# Substitutions in a minibinder against a YHS domain protein

The target is a YHS domain protein from Burkholderiales.

Target sequence: MNLLRRQLSLALVATLTPLAASAAAPANVDARGVAIHGHDPVAYFAEGKAVPGKAEFSATAGTATYWFANEANQRRFMADPARYEPQYGGYCAYGVAQGHTPDIDPTAFRIVDGRLYLNLSHAVQKRWQADIPGFIDRANRNWASLKSR

Starting binder sequence: DEDEEEELVEKLIKIMRELIEKYGIDEKELKKFAKKLRKILREMRAKGSSSKEIREALRQELILAVFDLGPKLGKKPTPSFYEEFWRKLRKIQ

Computed backbone of the complex, before any changes:
Amino acid sequence: MNLLRRQLSLALVATLTPLAASAAAPANVDARGVAIHGHDPVAYFAEGKAVPGKAEFSATAGTATYWFANEANQRRFMADPARYEPQYGGYCAYGVAQGHTPDIDPTAFRIVDGRLYLNLSHAVQKRWQADIPGFIDRANRNWASLKSR
Amino acid sequence: DEDEEEELVEKLIKIMRELIEKYGIDEKELKKFAKKLRKILREMRAKGSSSKEIREALRQELILAVFDLGPKLGKKPTPSFYEEFWRKLRKIQ
């Protein structure tokens, strides 16, 4: 077996590695793999509002890349990603409670018991806020199945 | 404007009807939804809400109504149900 054929075979096998992304993405990300429409997950806790991040300050957790407004927030996230990651892979908390995984509006957020919850819109969030404990309980039960899709 | 708002109500009702018919959902859900949309329209006009605010509220009511159908189907809806819903809604814009 000549060296050229061997190199081409190895390159072809390497380039044919299966797409690692499952049919059901475990995180809500755009085509670049960026979560929360590029908003800073730490800023929700630190500033109490939706703050756009910058691509130069980023970190990856699982299949999601997060952008941060500054290096300090980036470091805080990397020290404890589970603290700042949005619940339900960054999908709409109300949607997950109802059995599916819709997108979110980064400004429609709420922190409950130290965890970040996002919703599709402020109107959907208003419905969710009418029974936060009940919808969290339902979403927790649904999420195990939805995240494995 | 008021013509655009009425046209939107009819388009949103059409989407709900198509989903209800295709997926065998009880027709009472269509009547409930249509009544709710017209109530929202009347109340927001009475408050002097802008046409943009009204159209957004009407769209959000369809989204909520469709989300609420999931548990009422007796089992979780297939991905194609929600995919078809979003496809139909995007065509209105």
């Amino acid at each position: 077996m000549n060296l050229l054929r061997r190199q081409l075979s190895l390159a072809l096998v390497a380039t044919l590695t299966p797409l690692a992304a499952s049919a059901a993405a475990p995180a809500n990300v755009d085509a670049r793999g960026v979560a929360i429409h590029g908003h800073d997950p730490v800023a929700y806790f630190a500033e109490g509002k939706a703050v756009p991040g910058k691509a130069e300050f980023s970190a990856t957790a699982g299949t999601a890349t997060y952008w941060f407004a500054n290096e300090a927030n980036q470091r805080r996230f990397m020290a404890d990603p589970a603290r700042y990651e949005p619940q339900y892979g960054g999908y709409c908390a109300y949607g997950v409670a109802q059995g599916h995984t819709p997108d979110i509006d980064p400004t429609a957020f709420r922190i409950v018991d130290g965890r970040l919850y996002l919703n599709l819109s402020h109107a959907v969030q208003k419905r969710w806020q009418a029974d936060i404990p009940g919808f969290i309980d339902r979403a927790n039960r649904n999420w195990a199945s939805l995240k494995s899709r | 404007d008021e013509d655009e708002e009425e046209e939107l109500v009819e388009k949103l009702i059409k989407i709900m009807r198509e989903l209800i018919e295709k997926y065998g959902i009880d027709e009472k859900e269509l009547k409930k939804f249509a009544k709710k949309l017209r109530k929202i329209l009347r109340e927001m006009r009475a408050k002097g809400s802008s046409s943009k605010e009204i159209r957004e509220a009407l769209r959000q009511e369809l989204i909520l109504a469709v989300f609420d159908l999931g548990p009422k189907l007796g089992k979780k809806p297939t991905p194609s149900f929600y995919e078809e819903f979003w496809r139909k809604l995007r065509k209105i814009q």

All structures and binding outcomes here are computed predictions, with no measured affinities behind them.

## Helix 3 and the target's Y94, L120 and R127

With the starting design as the baseline, what does D68N in the binder's helix 3 do?

Result: Predicted affinity is far lower. D68 hydrogen-bonds to the target's Y94 and Q98 and forms a salt bridge with R127, whereas the variant cannot be placed reliably on the target. Asparagine is similar in size but neutral, so the missing charge is the likely cause.

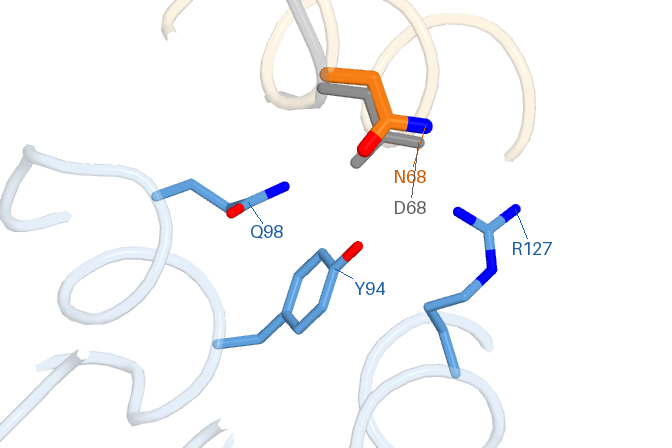
Binder substitution D68N, overlaid on the earlier pose beside Y94, Q98 and R127, with the old side chain gray, the new one orange and target residues blue. Throughout, dashed lines are the polar contacts of just the one model drawn; some don't hold up in repeat predictions, and the text doesn't count them.

How does I63V, in the same helix, compare?

Result: This variant ranks far lower. I63 rests against the target's L120, and with valine the binding mode becomes uncertain. A side chain one carbon shorter may fail to fill that hydrophobic contact.

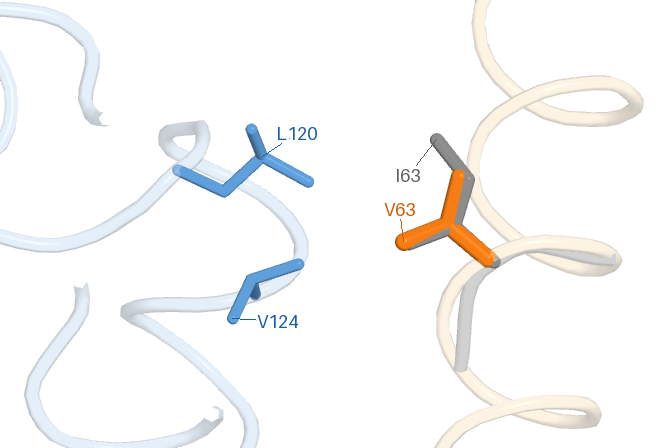
I63V overlaid on the earlier pose, near target L120 and V124.

What happens at the next position with L64Y?

Result: The variant is far inferior by the score. L64 nestles among the target's Y94, V124 and R127, but no dependable pose emerges for tyrosine. Its rigid ring and hydroxyl are probably too much for the space.

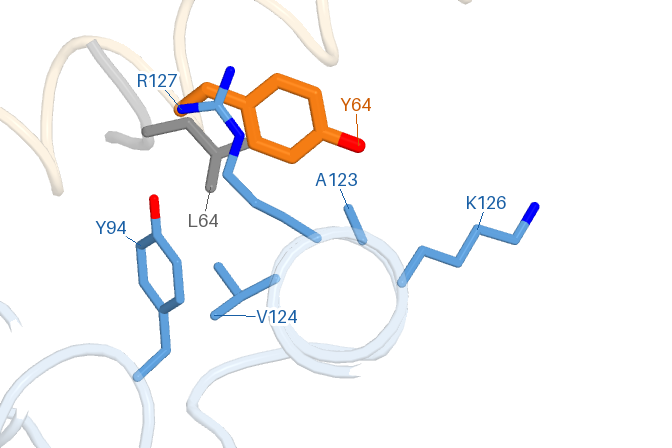
L64Y with target Y94, A123, V124, K126 and R127.

And what of a smaller residue there, L64A?

Result: Predicted affinity is again much lower, and the pose is unresolved. A methyl group presumably cannot cover the surface that leucine does. Together, the two variants suggest that position 64 needs a medium-sized hydrophobic side chain.

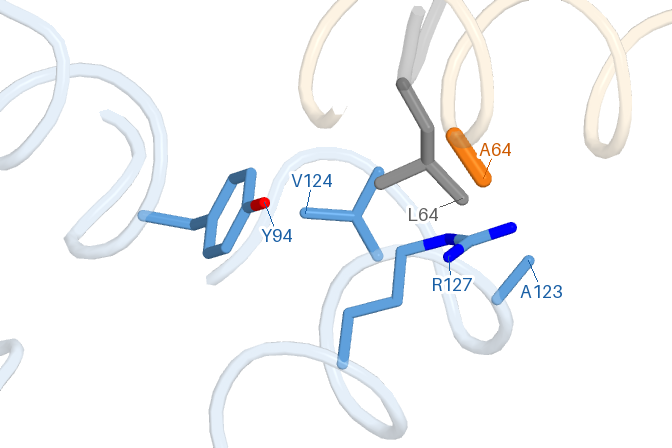
L64A with target Y94, A123, V124 and R127.

## Helix 4 and the target's H100 and R149

What is the effect of Y82K in the binder's helix 4?

Result: It ranks far below the baseline. Y82 lies against the target's H100, while the lysine variant has no trustworthy placement. Trading a broad ring for a flexible, positively charged chain plausibly spoils the cover over that histidine.

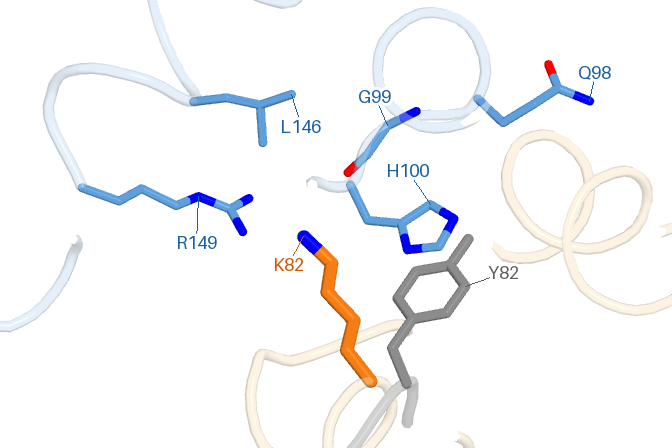
Y82K overlaid on the earlier pose, near target Q98, G99, H100, L146 and R149.

How does P79D, a turn earlier in that helix, fare?

Result: Predicted affinity is higher, and P79D enters the baseline. Proline only grazes the target's R149, whereas aspartate forms a salt bridge with it. Giving this loop arginine an oppositely charged partner probably accounts for the gain.

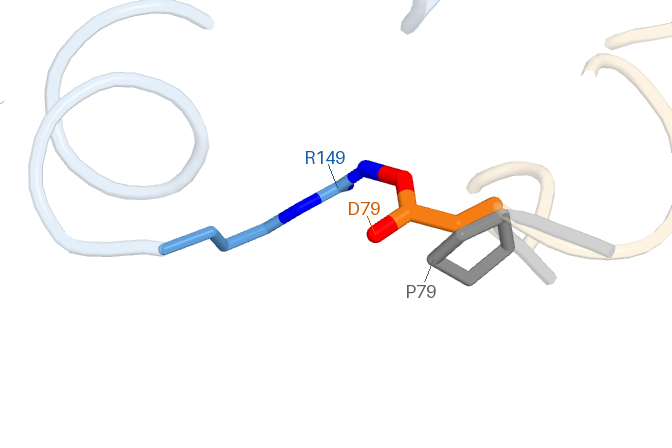
P79D beside target R149.

What follows from combining D68E in helix 3, P77H in the adjoining loop and Y82Q in helix 4?

Result: The combination is greatly inferior by the score, and its pose is uncertain. Glutamate keeps the charge at 68 but may overshoot the target's Y94, Q98 and R127. Glutamine puts a polar amide where tyrosine meets H100, and P77 has no lasting contact to lose. The three effects cannot be separated.

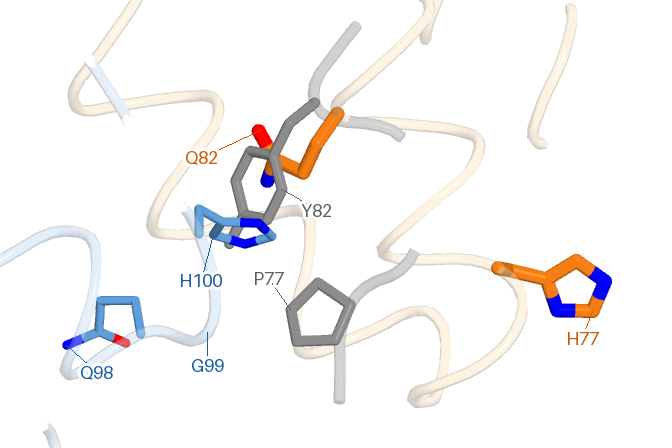
Y82Q and P77H with target Q98, G99 and H100.

What does Y82M do on its own?

Result: It ranks about level, so the baseline keeps tyrosine. Methionine also leans on the target's H100, which suggests that a sizeable nonpolar chain can replace the ring. Elsewhere, binder F67 gains a backbone hydrogen bond to H100 and a contact with V124, while binder K36 comes near the like-charged R127. These changes may offset one another.

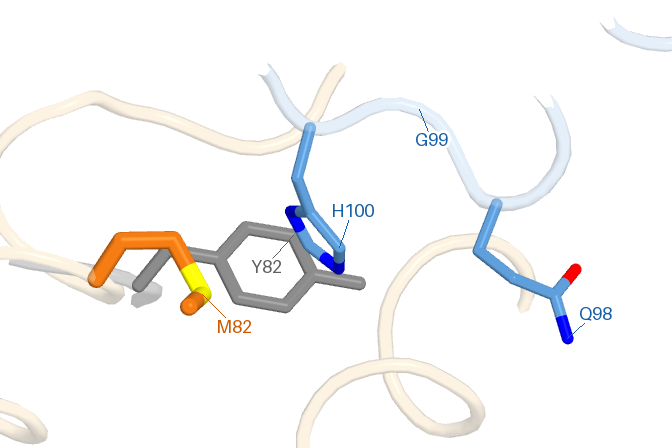
Y82M with target Q98, G99 and H100.

## Along helix 3

How does the isomer swap I63L compare with the baseline?

Result: Predicted affinity is far lower, with no reliable pose to replace the one in which I63 meets the target's L120. Leucine keeps the volume but moves the branch, while valine keeps the branch but loses length. This contact therefore seems to need isoleucine's particular shape.

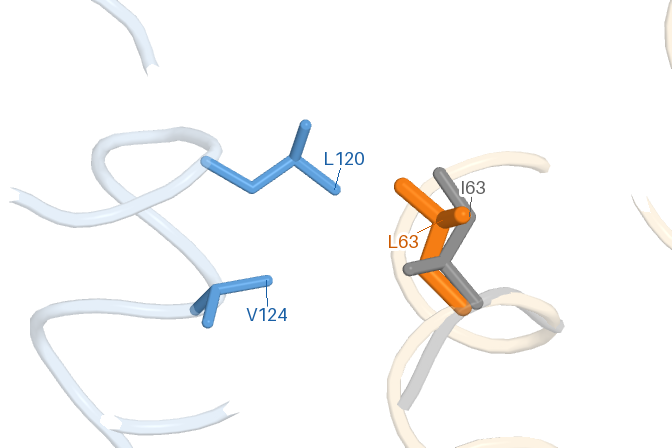
I63L overlaid on the earlier pose, near target L120 and V124.

What does the charge reversal R55E, earlier in helix 3, bring?

Result: The variant is superior by the score, and E55 joins D79 in the baseline. Neither arginine nor glutamate makes a persistent contact with the target, so contacts do not explain the gain. A more negative binder might suit this arginine-bearing site, but that is conjecture.

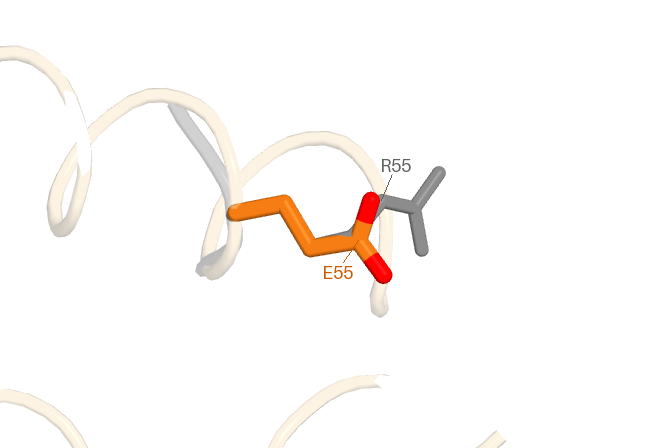
R55E, with no target residue close enough to be drawn.

What happens with F67S, further along the helix?

Result: It ranks much lower. In the baseline, F67 spans the target's Y94, G95, Q98, H100, P102 and L120; with serine, the model finds no convincing arrangement. A small polar side chain probably leaves the middle of this surface unfilled.

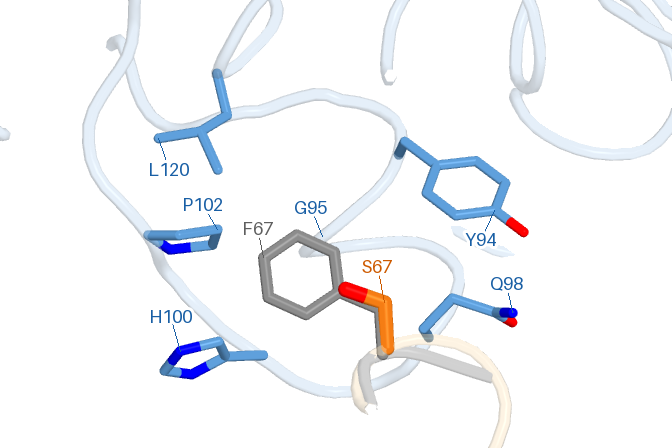
F67S overlaid on the earlier pose, among target Y94, G95, Q98, H100, P102 and L120.

How do L64I, F67L and G70I, all in helix 3, perform together?

Result: Predicted affinity is higher, and all three are carried into the baseline. I64 keeps the target's V124 and R127 and exchanges Y94 for A123. L67 touches only Y94 and V124, a smaller area than phenylalanine covers. Where glycine merely brushes Q98, I70 lies across Q98, G99 and H100.

In helix 4, binder T78 gains a contact with H100 and Y82 one with P102, while W86 loses a hydrogen bond to H100. The hydrophobic bulk appears to be usefully redistributed, though no single substitution can be credited.

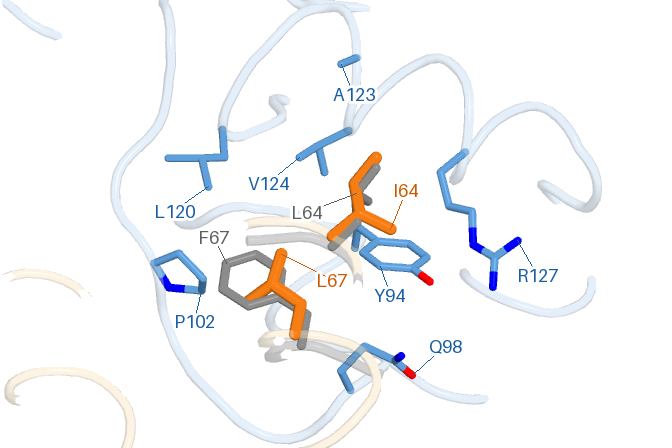
F67L and L64I with target Y94, Q98, P102, L120, A123, V124 and R127.

## Around the target's Q98, G99 and H100

What comes of E29Y in the binder's helix 2 together with T78R and W86K in helix 4?

Result: The rank is essentially unchanged, and none is kept. Position 29 has no regular target contact either way. R78 trades threonine's contact with H100 for a hydrogen bond to the target's G99 backbone, and K86 gives up tryptophan's contact with L120. Binder D79 gains a hydrogen bond to H100, while I70 loses touch with Q98. The new polar bonds may balance the lost packing.

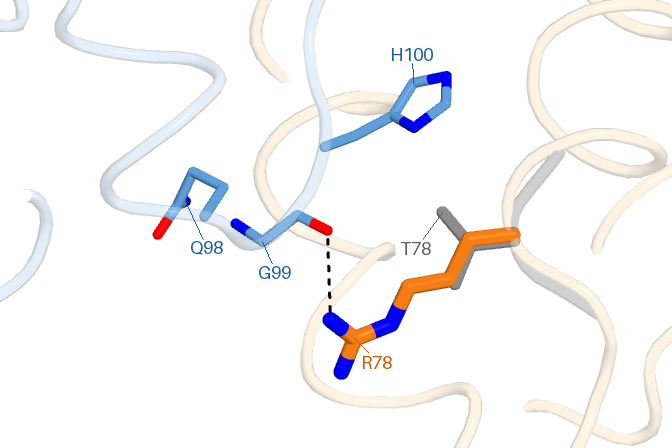
T78R with target Q98, G99 and H100.

What about L67T in helix 3 combined with Y82F and W86V in helix 4?

Result: By the score this variant is far inferior, and its placement is unreliable. Three contacting side chains change: L67 against the target's Y94 and V124, Y82 against H100 and P102, and W86 against L120. Since Y82M and the variant containing W86K are tolerated, the small, polar threonine is a reasonable suspect, echoing F67S. It is not tested alone, however.

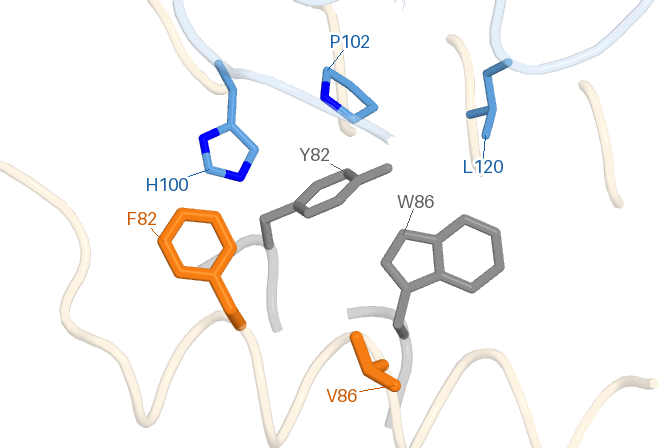
Y82F and W86V overlaid on the earlier pose, near target H100, P102 and L120.

How does T78R behave by itself?

Result: Predicted affinity is about the same, so T78 stays. Threonine sits against the target's H100, whereas arginine here only skims G99 and H100. Binder D79 again gains a hydrogen bond to H100, and L67 loses its contact with V124. Position 78 appears tolerant, and arginine's bond to G99 does not recur.

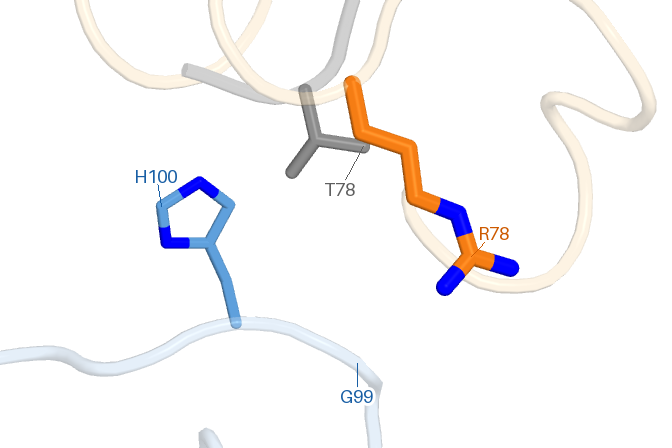
T78R beside target G99 and H100.

What is the effect of I70N in helix 3?

Result: The variant ranks far lower. I70 covers the target's Q98, G99 and H100, but asparagine holds no consistent contact. The binder also shifts, separating its I64 from V124 and its P71 from Q98. Isoleucine's nonpolar bulk seems to help seat the helix in this baseline.

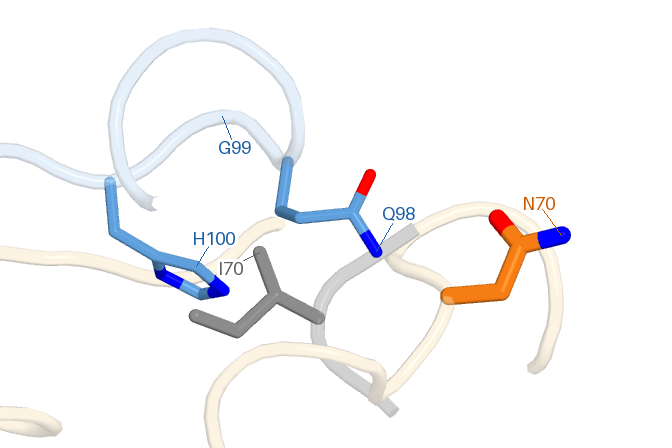
I70N with target Q98, G99 and H100.

And how does I70M compare?

Result: Predicted affinity is much lower here too. Methionine retains only H100 of isoleucine's three target partners, and binder T78 loses its own contact with H100. Being hydrophobic is apparently insufficient, and a compact, branched shape may fit this stretch better than a flexible chain.

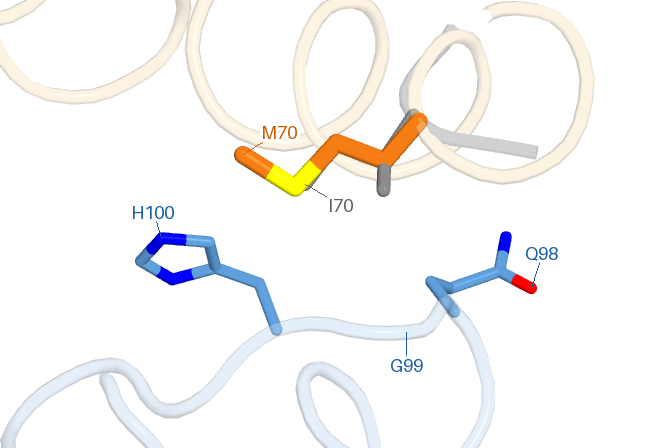
I70M with target Q98, G99 and H100.

What does P71T do at the neighboring position?

Result: It is inferior by the score by a wide margin, and the baseline stands. P71 rests on the target's Q98, while the threonine variant yields no credible pose. Proline may supply both a nonpolar contact and a backbone shape that positions I70, although the contacts cannot establish this.

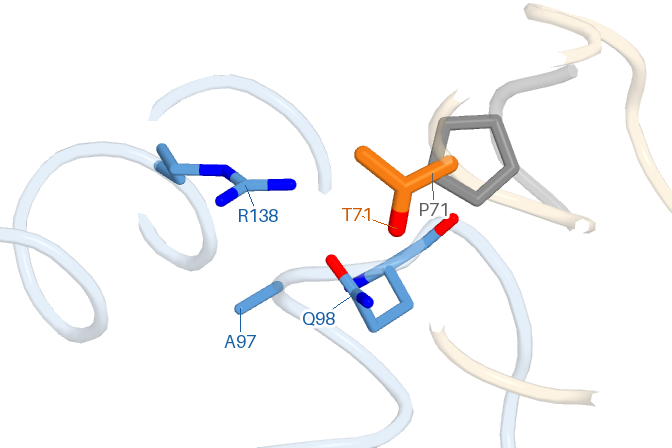
P71T overlaid on the earlier pose, near target A97, Q98 and R138.

## What this target wants from a binder

The best design carries R55E, L64I, F67L, G70I and P79D. It ranks far higher than the starting design, and its interface is predicted with confidence.

Final binder sequence: DEDEEEELVEKLIKIMRELIEKYGIDEKELKKFAKKLRKILREMRAKGSSSKEIEEALRQELIIAVLDLIPKLGKKPTDSFYEEFWRKLRKIQ

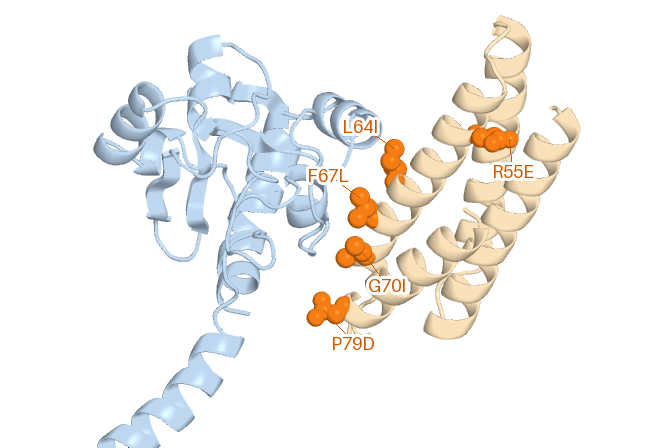
The final complex, with the target pale blue, the binder pale orange and side chains that differ from the start as orange spheres.

The predictions favor a closely fitted hydrophobic face on binder helix 3: isoleucine at 63 against the target's L120, a medium aliphatic residue at 64 against V124 and R127, and leucine or phenylalanine at 67 against Y94. With I64 and L67 in place, they favor isoleucine at 70 across Q98, G99 and H100, followed by proline at 71.

They also favor aspartate at binder positions 68 and 79, paired with the target's R127 and R149, and glutamate over arginine at 55, away from the contact surface. Binder Q60 hydrogen-bonds to the target's S121 in both the starting and final designs but is untested. In helix 4, tyrosine or methionine at 82 suits the target's H100, while 78 and possibly 86 allow more freedom.

The changes to avoid, by these predictions, are neutralizing D68, putting small polar residues at 67, 70 or 71, using a very small or bulky residue at 64, and placing lysine at 82. At 63 and 70, even the other hydrophobic side chains tried in place of isoleucine give much lower predicted affinity.